# Nanobody variants against excisionase

Target, excisionase: MNDQVVMVAPAPYVLMSLAAQITGLTVKAMRHKIDRGQWLDGKEYRKGPDGHIYISMRGFQSWVEKTG

Starting nanobody: AVQLQASGGGFVQPGGSLRLSCAASGFTSSINRMGWFRQAPGKEREFVSAIFLSIGFTYYADSVKGRFTISRDNSKNTVYLQMNSLRAEDTATYYCAALTKLFSGDRITDNFDYWGQGTQVTVSS

Predicted structure:
């Protein structure tokens, strides 16, 4: 079954809801990583001028690659 | 029926190479990640490597970084594990696994929900 939807190519920063679709991690899981200090402002995420949290796709990739 | 069919295992001398394949079939939902785990007799199953299928990001256990490479064949829903510089401690049954659900746990090495039957890799001098 092909359930692929039209997706925008990964931007440098994406809202947590889009990041969840891209990564398969829930918004809650990502929020917990931020709250526990595992993800840092300016590395895996940034707070935008609108007050929302944006996930850095490059920061996420770097974090994934540290898995050991 | 959902299947993950792993192949490519065998017997090899230390320093040698093997390439494992895993073909996915029968999935009705998209696969978010595919990966490899291994289990030696008397030990717990351990993570080896995985790939985010949609974005191509890869990750590896520290014990295999620089020696193993995971990749994907776009046309077949097949992932590969190229295993170079093999050592005796790499001897194990290697299992292909897939993750189709949204993941809510703490570790991206956890909660793979489909598993293949495994293929044996034996590294001996």
């Amino acid at each position: 079954m092909n359930d692929q939807v039209v997706m925008v190519a990964p931007a440098p920063y994406v809202l947590m809801s889009l990041a969840a679709q891209i990564t398969g991690l829930t918004v809650k899981a990502m929020r917990h990583k931020i709250d526990r200090g595992q993800w840092l402002d300016g590395k895996e995420y940034r707070k935008g001028p609108d007050g929302h949290i944006y996930i850095s796709m490059r920061g996420f990739q770097s974090w994934v690659e540290k898995t050991g | 029926a959902v299947q993950l069919q792993a192949s490519g295992g065998g017997f090899v001398q230390p320093g040698g190479s093997l390439r494992l394949s895993c073909a996915a079939s029968g999935f009705t939902s998209s696969i978010n990640r595919m990966g490899w785990f291994r289990q030696a007799p008397g030990k717990e199953r351990e993570f080896v490597s995985a790939i985010f299928l949609s974005i191509g990001f890869t990750y590896y256990a520290d014990s295999v970084k620089g020696r193993f490479t995971i990749s994907r064949d776009n046309s077949k829903n097949t992932v590969y594990l190229q295993m170079n510089s093999l050592r005796a401690e790499d001897t194990a049954t290697y299992y292909c696994a897939a993750l189709t659900k949204l993941f809510s746990g703490d570790r991206i090495t956890d909660n793979f929900d489909y598993w293949g039957q495994g293929t044996q890799v034996t590294v001996s001098s």

All structures and outcomes described here are computational predictions, untested by experiment.

## Trial 1: phenylalanine 57 to tyrosine, threonine 58 to leucine, tyrosine 59 to serine

In the binder's CDR2, Phe57 rests against target Phe60 and Gln61, Thr58 grazes target Val64 and Glu65, and Tyr59 covers target Val64 and Thr67. Predicted affinity decreases sharply, and the starting nanobody remains the working design. No reliable binding mode emerges; losing the Tyr59 ring may contribute.

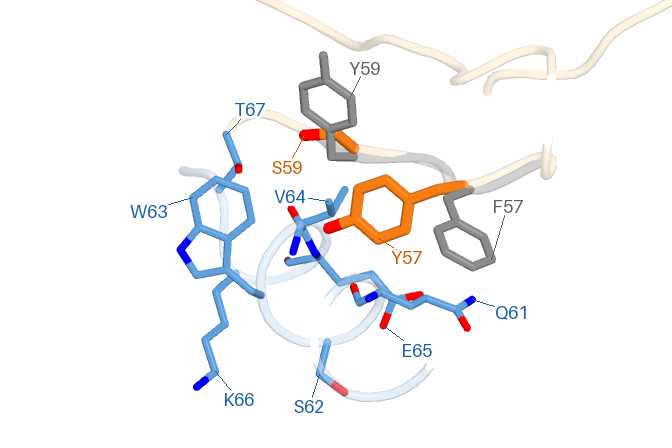
Phenylalanine 57 to tyrosine and tyrosine 59 to serine, overlaid on the earlier pose near target Gln61 to Thr67 (old side chains gray, new orange, target blue). Each close-up shows one of several predicted models, with close polar atoms joined by dashes; the text goes by what most predictions agree on, which may be fewer bonds.

## Trial 2: leucine 102 to proline

Leu102, in CDR3, lies against target Gly24 and Thr26. The variant comes out behind in the prediction. Its placement is uncertain, possibly because proline removes packing and distorts the backbone where neighboring Phe103 hydrogen-bonds to the target.

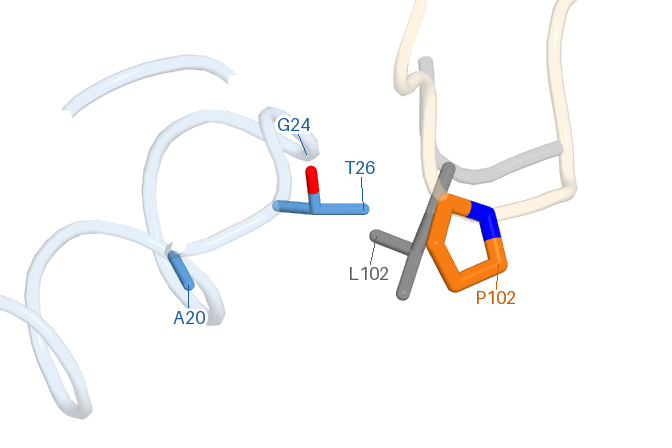
Leucine 102 to proline, near target Gly24 and Thr26.

## Trial 3: phenylalanine 57 to valine

Phe57, which contacts target Phe60 and Gln61, now changes alone. Predicted affinity decreases. No dependable complex forms, suggesting that valine is too short to replace the ring against this target helix.

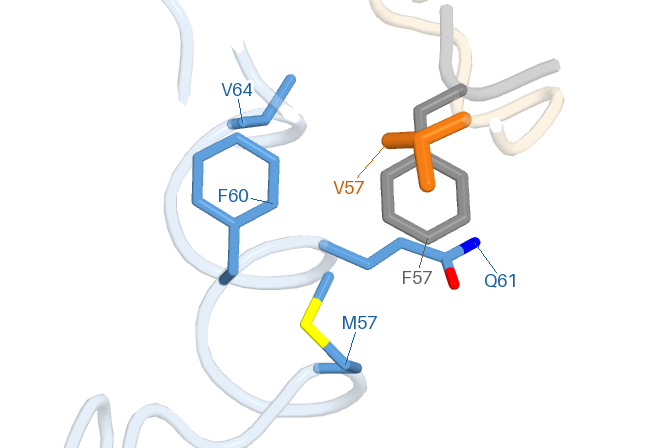
Phenylalanine 57 to valine, near target Phe60 and Gln61.

## Trial 4: phenylalanine 103 to tyrosine

Phe103 touches target Leu25 and forms backbone hydrogen bonds with target Gly24 and Thr26. Predicted affinity is essentially unchanged, and the mutation is not kept. Tyrosine preserves those bonds but loses the Leu25 contact. Binder Asn32 and Arg33 gain hydrogen bonds to the target backbone, perhaps offsetting others lost by Ser54 and Lys65.

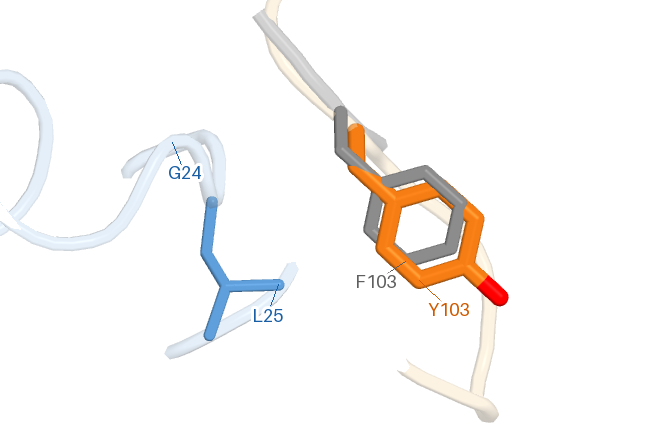
Phenylalanine 103 to tyrosine, beside target Gly24 and Leu25.

## Trial 5: phenylalanine 27 to histidine, phenylalanine 52 to isoleucine

Phe27 in CDR1 makes no stable target contact, whereas Phe52 in CDR2 nestles among target Thr23, Phe60 and Val64. The pair comes out far behind in the prediction, with no clear docking. Losing the Phe52 ring is the likelier cause.

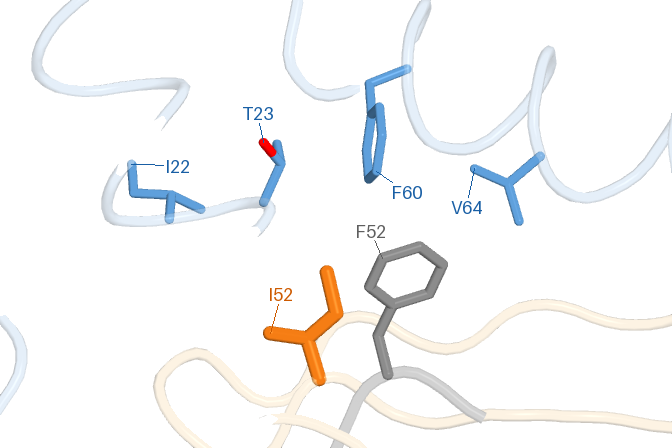
Phenylalanine 52 to isoleucine, near target Thr23, Phe60 and Val64.

## Trial 6: serine 29 to glycine, serine 30 to alanine, isoleucine 108 to leucine

Neither CDR1 serine steadily engages the target; Ile108 in CDR3 meets target Trp63 and Val64. Predicted affinity increases, and all three mutations enter the working design. Leu108 keeps the same partners and the CDR1 positions gain none, so the contacts do not explain the improvement.

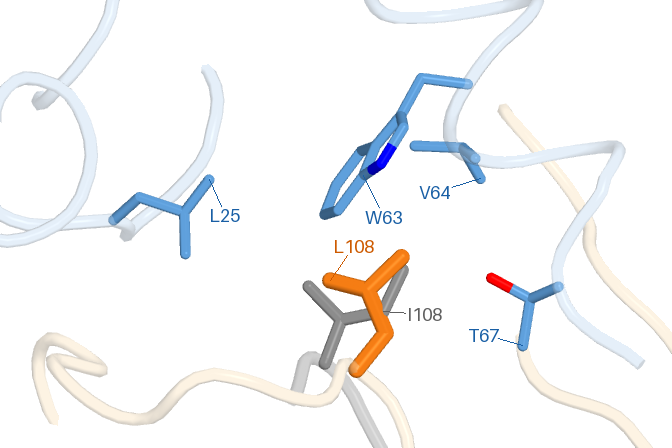
Isoleucine 108 to leucine, beside target Trp63 and Val64.

## Trial 7: phenylalanine 103 to histidine, leucine 108 to glutamine

Phe103 lines the target's Gly24–Thr26 loop, and Leu108 sits against target Trp63 and Val64. Predicted affinity decreases. Both replacements retain these contacts. Binder Asn32 and Arg33 gain hydrogen bonds, but framework Asp62 and Lys65 release target Gly68 and Thr67, respectively. Polar side chains probably suit the hydrophobic patches less well.

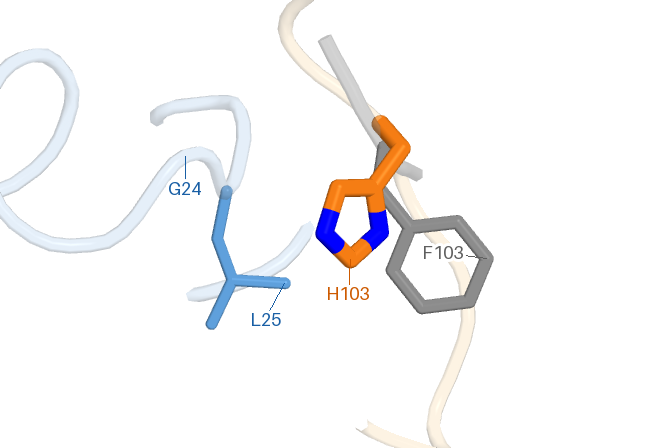
Phenylalanine 103 to histidine, beside target Gly24 and Leu25.

## Trial 8: phenylalanine 57 to glutamine, threonine 58 to histidine, aspartate 106 to tryptophan

In the working design, Phe57 contacts target Met57, Phe60 and Gln61, Thr58 skims the same helix, and Asp106 in CDR3 forms a salt bridge with target Arg36. A large decrease in predicted affinity follows. The complex is poorly defined, plausibly because aromatic packing and a charge pair disappear together.

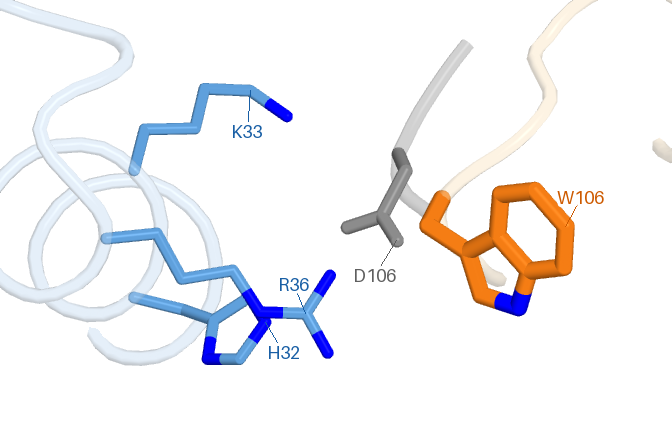
Aspartate 106 to tryptophan, overlaid on the earlier pose near target Lys33 and Arg36.

## Trial 9: phenylalanine 52 to tyrosine, phenylalanine 103 to glutamate

Phe52 contacts target Thr23, Phe60 and Val64, while Phe103 covers target Leu25. The prediction puts this variant behind. Both positions keep their contacts, and Tyr52 adds a hydrogen bond to the target Thr23 backbone, while binder Lys65 loses its bond to target Thr67. The cost of burying polar groups may outweigh the new bond.

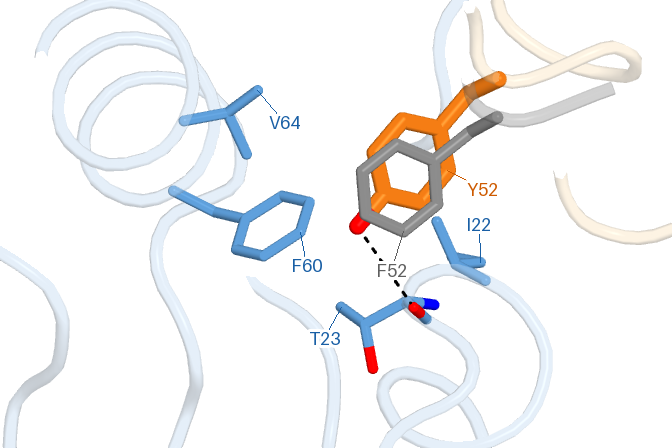
Phenylalanine 52 to tyrosine, near target Thr23, Phe60 and Val64.

## Trial 10: phenylalanine 57 to serine, lysine 101 to methionine

Phe57 spans target Met57, Phe60 and Gln61; Lys101 in CDR3 only brushes target Gly24. Predicted affinity decreases steeply. The binder finds no settled position, most likely because serine cannot replace the ring's packing.

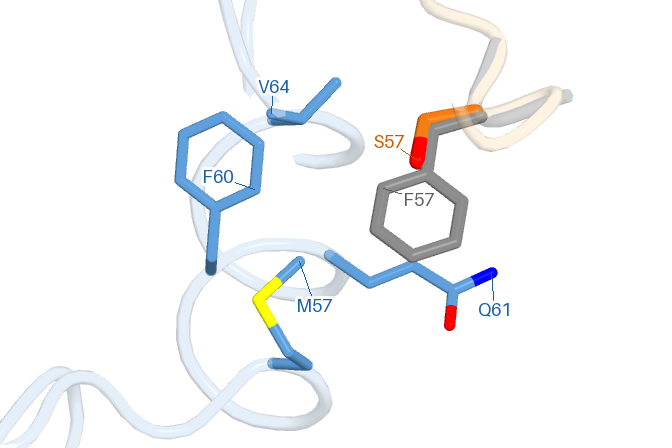
Phenylalanine 57 to serine, overlaid on the earlier pose near target Met57, Phe60 and Gln61.

## Trial 11: threonine 58 to alanine, leucine 108 to proline

Thr58 lightly touches target Val64 and Glu65, and Leu108 leans on target Trp63 and Val64. This variant comes out far behind in the prediction, without a credible binding mode. Proline may both reshape CDR3 and leave the hydrophobic patch uncovered.

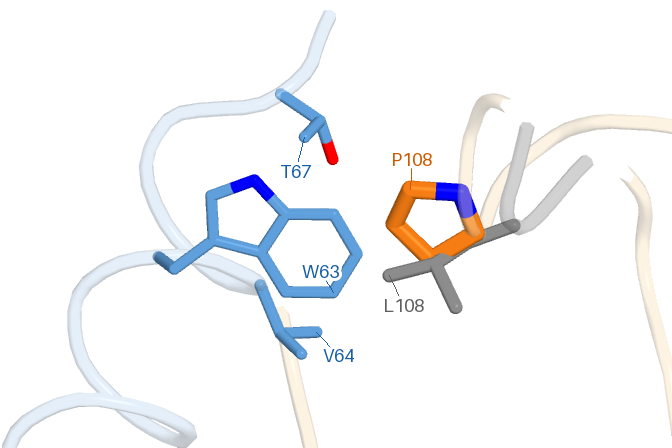
Leucine 108 to proline, near target Trp63 and Val64.

## Trial 12: asparagine 32 to glutamate, serine 54 to aspartate

Asn32 in CDR1 grazes target Thr23 and Gly24; Ser54 in CDR2 hydrogen-bonds to the target Ile22 backbone. Predicted affinity decreases greatly, and docking is uncertain. Negative charges may be unfavorable beside the backbone carbonyls at this helix end.

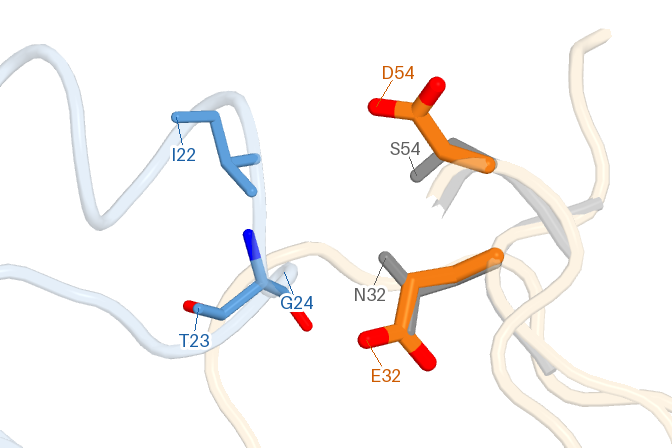
Asparagine 32 to glutamate and serine 54 to aspartate, overlaid on the earlier pose near target Ile22 to Gly24.

## Trial 13: threonine 58 to phenylalanine, leucine 108 to tyrosine

Thr58 borders target Val64 and Glu65, while Leu108 contacts target Trp63 and Val64. The prediction places the pair far behind and yields no trustworthy complex. Either ring could crowd the target helix.

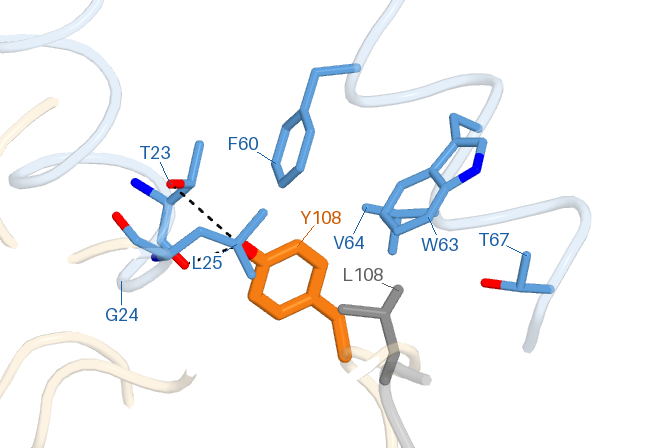
Leucine 108 to tyrosine, near target Leu25, Trp63 and Val64.

## Trial 14: asparagine 32 to valine

Asn32 has only marginal contact with target Thr23 and Gly24. Predicted affinity stays about level, so the working design keeps asparagine. Valine settles against target Thr23, whose backbone gains a hydrogen bond from binder Arg33, but these contacts apparently add little.

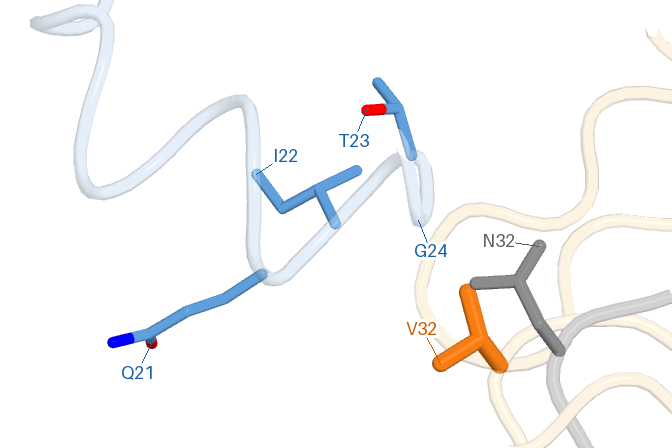
Asparagine 32 to valine, near target Thr23 and Gly24.

## Trial 15: phenylalanine 57 to isoleucine, leucine 102 to glycine, leucine 108 to proline

Phe57 and Leu108 lie along the target helix from Met57 to Val64, and Leu102 meets target Gly24 and Thr26. Predicted affinity decreases drastically. No clear interface remains, consistent with losing hydrophobic packing at several sites.

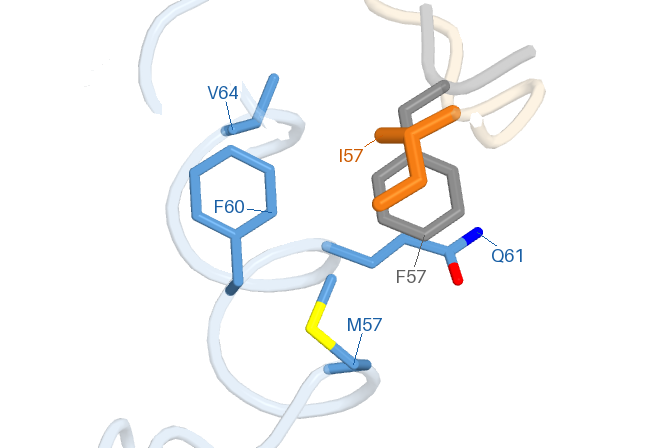
Phenylalanine 57 to isoleucine, near target Met57, Phe60 and Gln61.

## Trial 16: glycine 29 to serine

Gly29, which has no lasting target contact, reverts to serine. The variant comes out ahead in the prediction and becomes the working design. Ser29 also lacks steady contacts, so the benefit may be indirect, perhaps a less flexible CDR1.

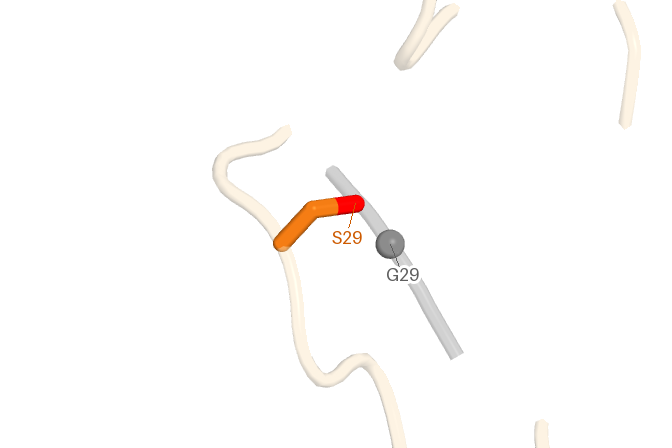
Glycine 29 to serine, with no target residue close enough to show.

## Trial 17: serine 54 to phenylalanine, isoleucine 55 to serine, leucine 102 to threonine

Ser54 hydrogen-bonds to target Ile22, Ile55 rests against that same residue, and Leu102 touches target Gly24 and Thr26. The combination falls far behind in the prediction and cannot be placed reliably. Replacing two hydrophobic contacts with small polar residues is a plausible cause.

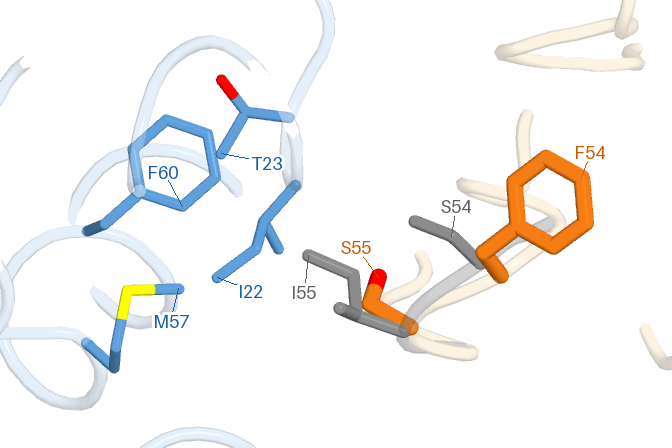
Serine 54 to phenylalanine and isoleucine 55 to serine, overlaid on the earlier pose near target Ile22 and Phe60.

## Trial 18: isoleucine 55 to leucine, glycine 105 to glutamine

Ile55 contacts target Ile22, and the Gly105 backbone in CDR3 hydrogen-bonds to target Lys33. Predicted affinity decreases sharply. Leu55 additionally reaches target Met57, but Gln105 loses the bond and merely skims target Leu25, Ala29 and Lys33. Binder Ser54 and Asp62 also lose hydrogen bonds. The loop may need glycine's conformational freedom, although leucine could share the blame.

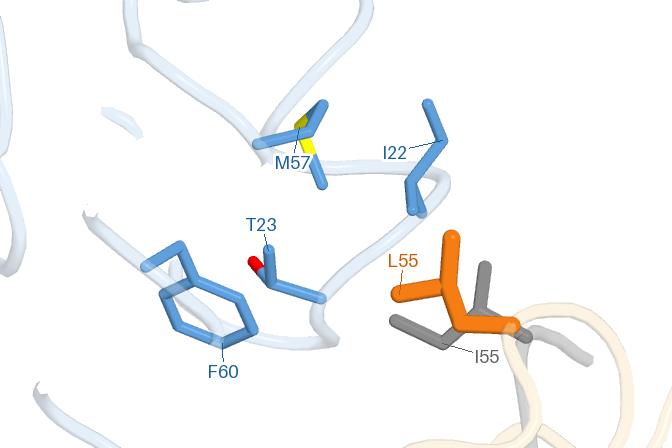
Isoleucine 55 to leucine, near target Ile22 and Met57.

## Trial 19: serine 54 to isoleucine, serine 104 to aspartate

Ser54 bonds to the target Ile22 backbone, while Ser104 in CDR3 brushes target Thr26 and Ala29. Predicted affinity increases, and both mutations are kept. Ile54 trades the hydrogen bond for packing against target Ile22, and Asp104 hydrogen-bonds to target Thr26. Binder Phe52 and Ile55 also reach target Leu25 and Phe60, respectively. Either mutation, or both, may supply the gain.

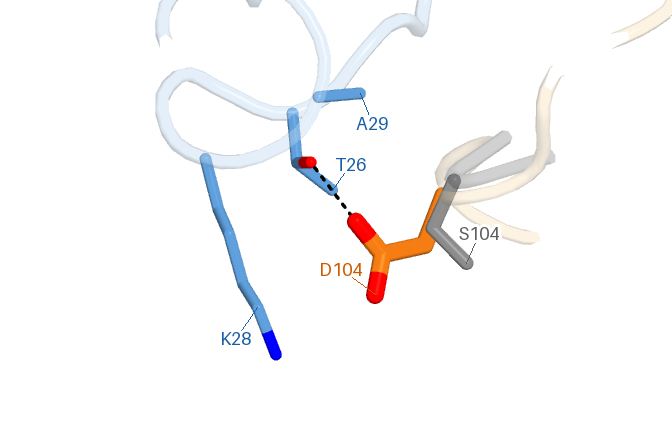
Serine 104 to aspartate, near target Thr26, Lys28 and Ala29.

## Serine 30 to alanine, serine 54 to isoleucine, serine 104 to aspartate and isoleucine 108 to leucine combined

The best design overall carries these four mutations. It comes out far ahead of the start in the prediction, with a confidently modelled interface.

Final nanobody: AVQLQASGGGFVQPGGSLRLSCAASGFTSAINRMGWFRQAPGKEREFVSAIFLIIGFTYYADSVKGRFTISRDNSKNTVYLQMNSLRAEDTATYYCAALTKLFDGDRLTDNFDYWGQGTQVTVSS

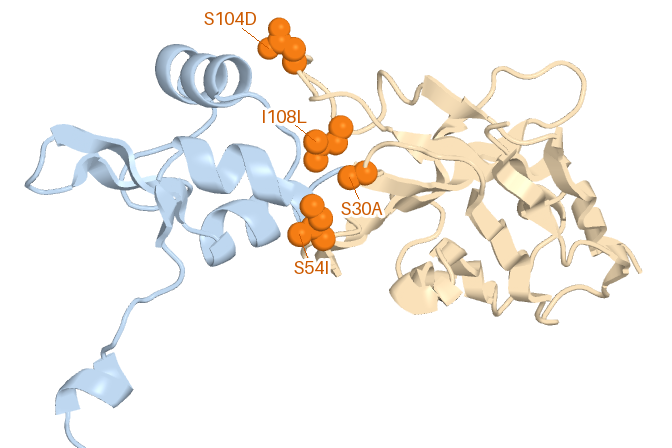
The final complex, with the target pale blue, the binder pale orange and side chains differing from the start as orange spheres.

## What the predictions favor

The predictions favor hydrophobic coverage of target Ile22, Leu25 and the helix bearing Phe60, Trp63 and Val64. The binder supplies this through aromatic Phe52, Phe57, Tyr59 and Phe103 (where tyrosine is tolerated), and aliphatic Ile54, Ile55 and Leu108.

Polar contacts surround this core. Beside the packing of binder Leu102, the Phe103 backbone pairs with target Gly24 and Thr26, while binder Asp104, Gly105 and Asp106 engage target Thr26, Lys33 and Arg36, respectively. Framework Asp62 and Lys65 hold the target's C-terminal backbone.

Single mutations argue against valine at binder position 57 and proline at 102. Combined mutations suggest, less directly, avoiding polar replacements in the core, acidic residues at 32 and 54, proline or tyrosine at 108, and loss of Gly105.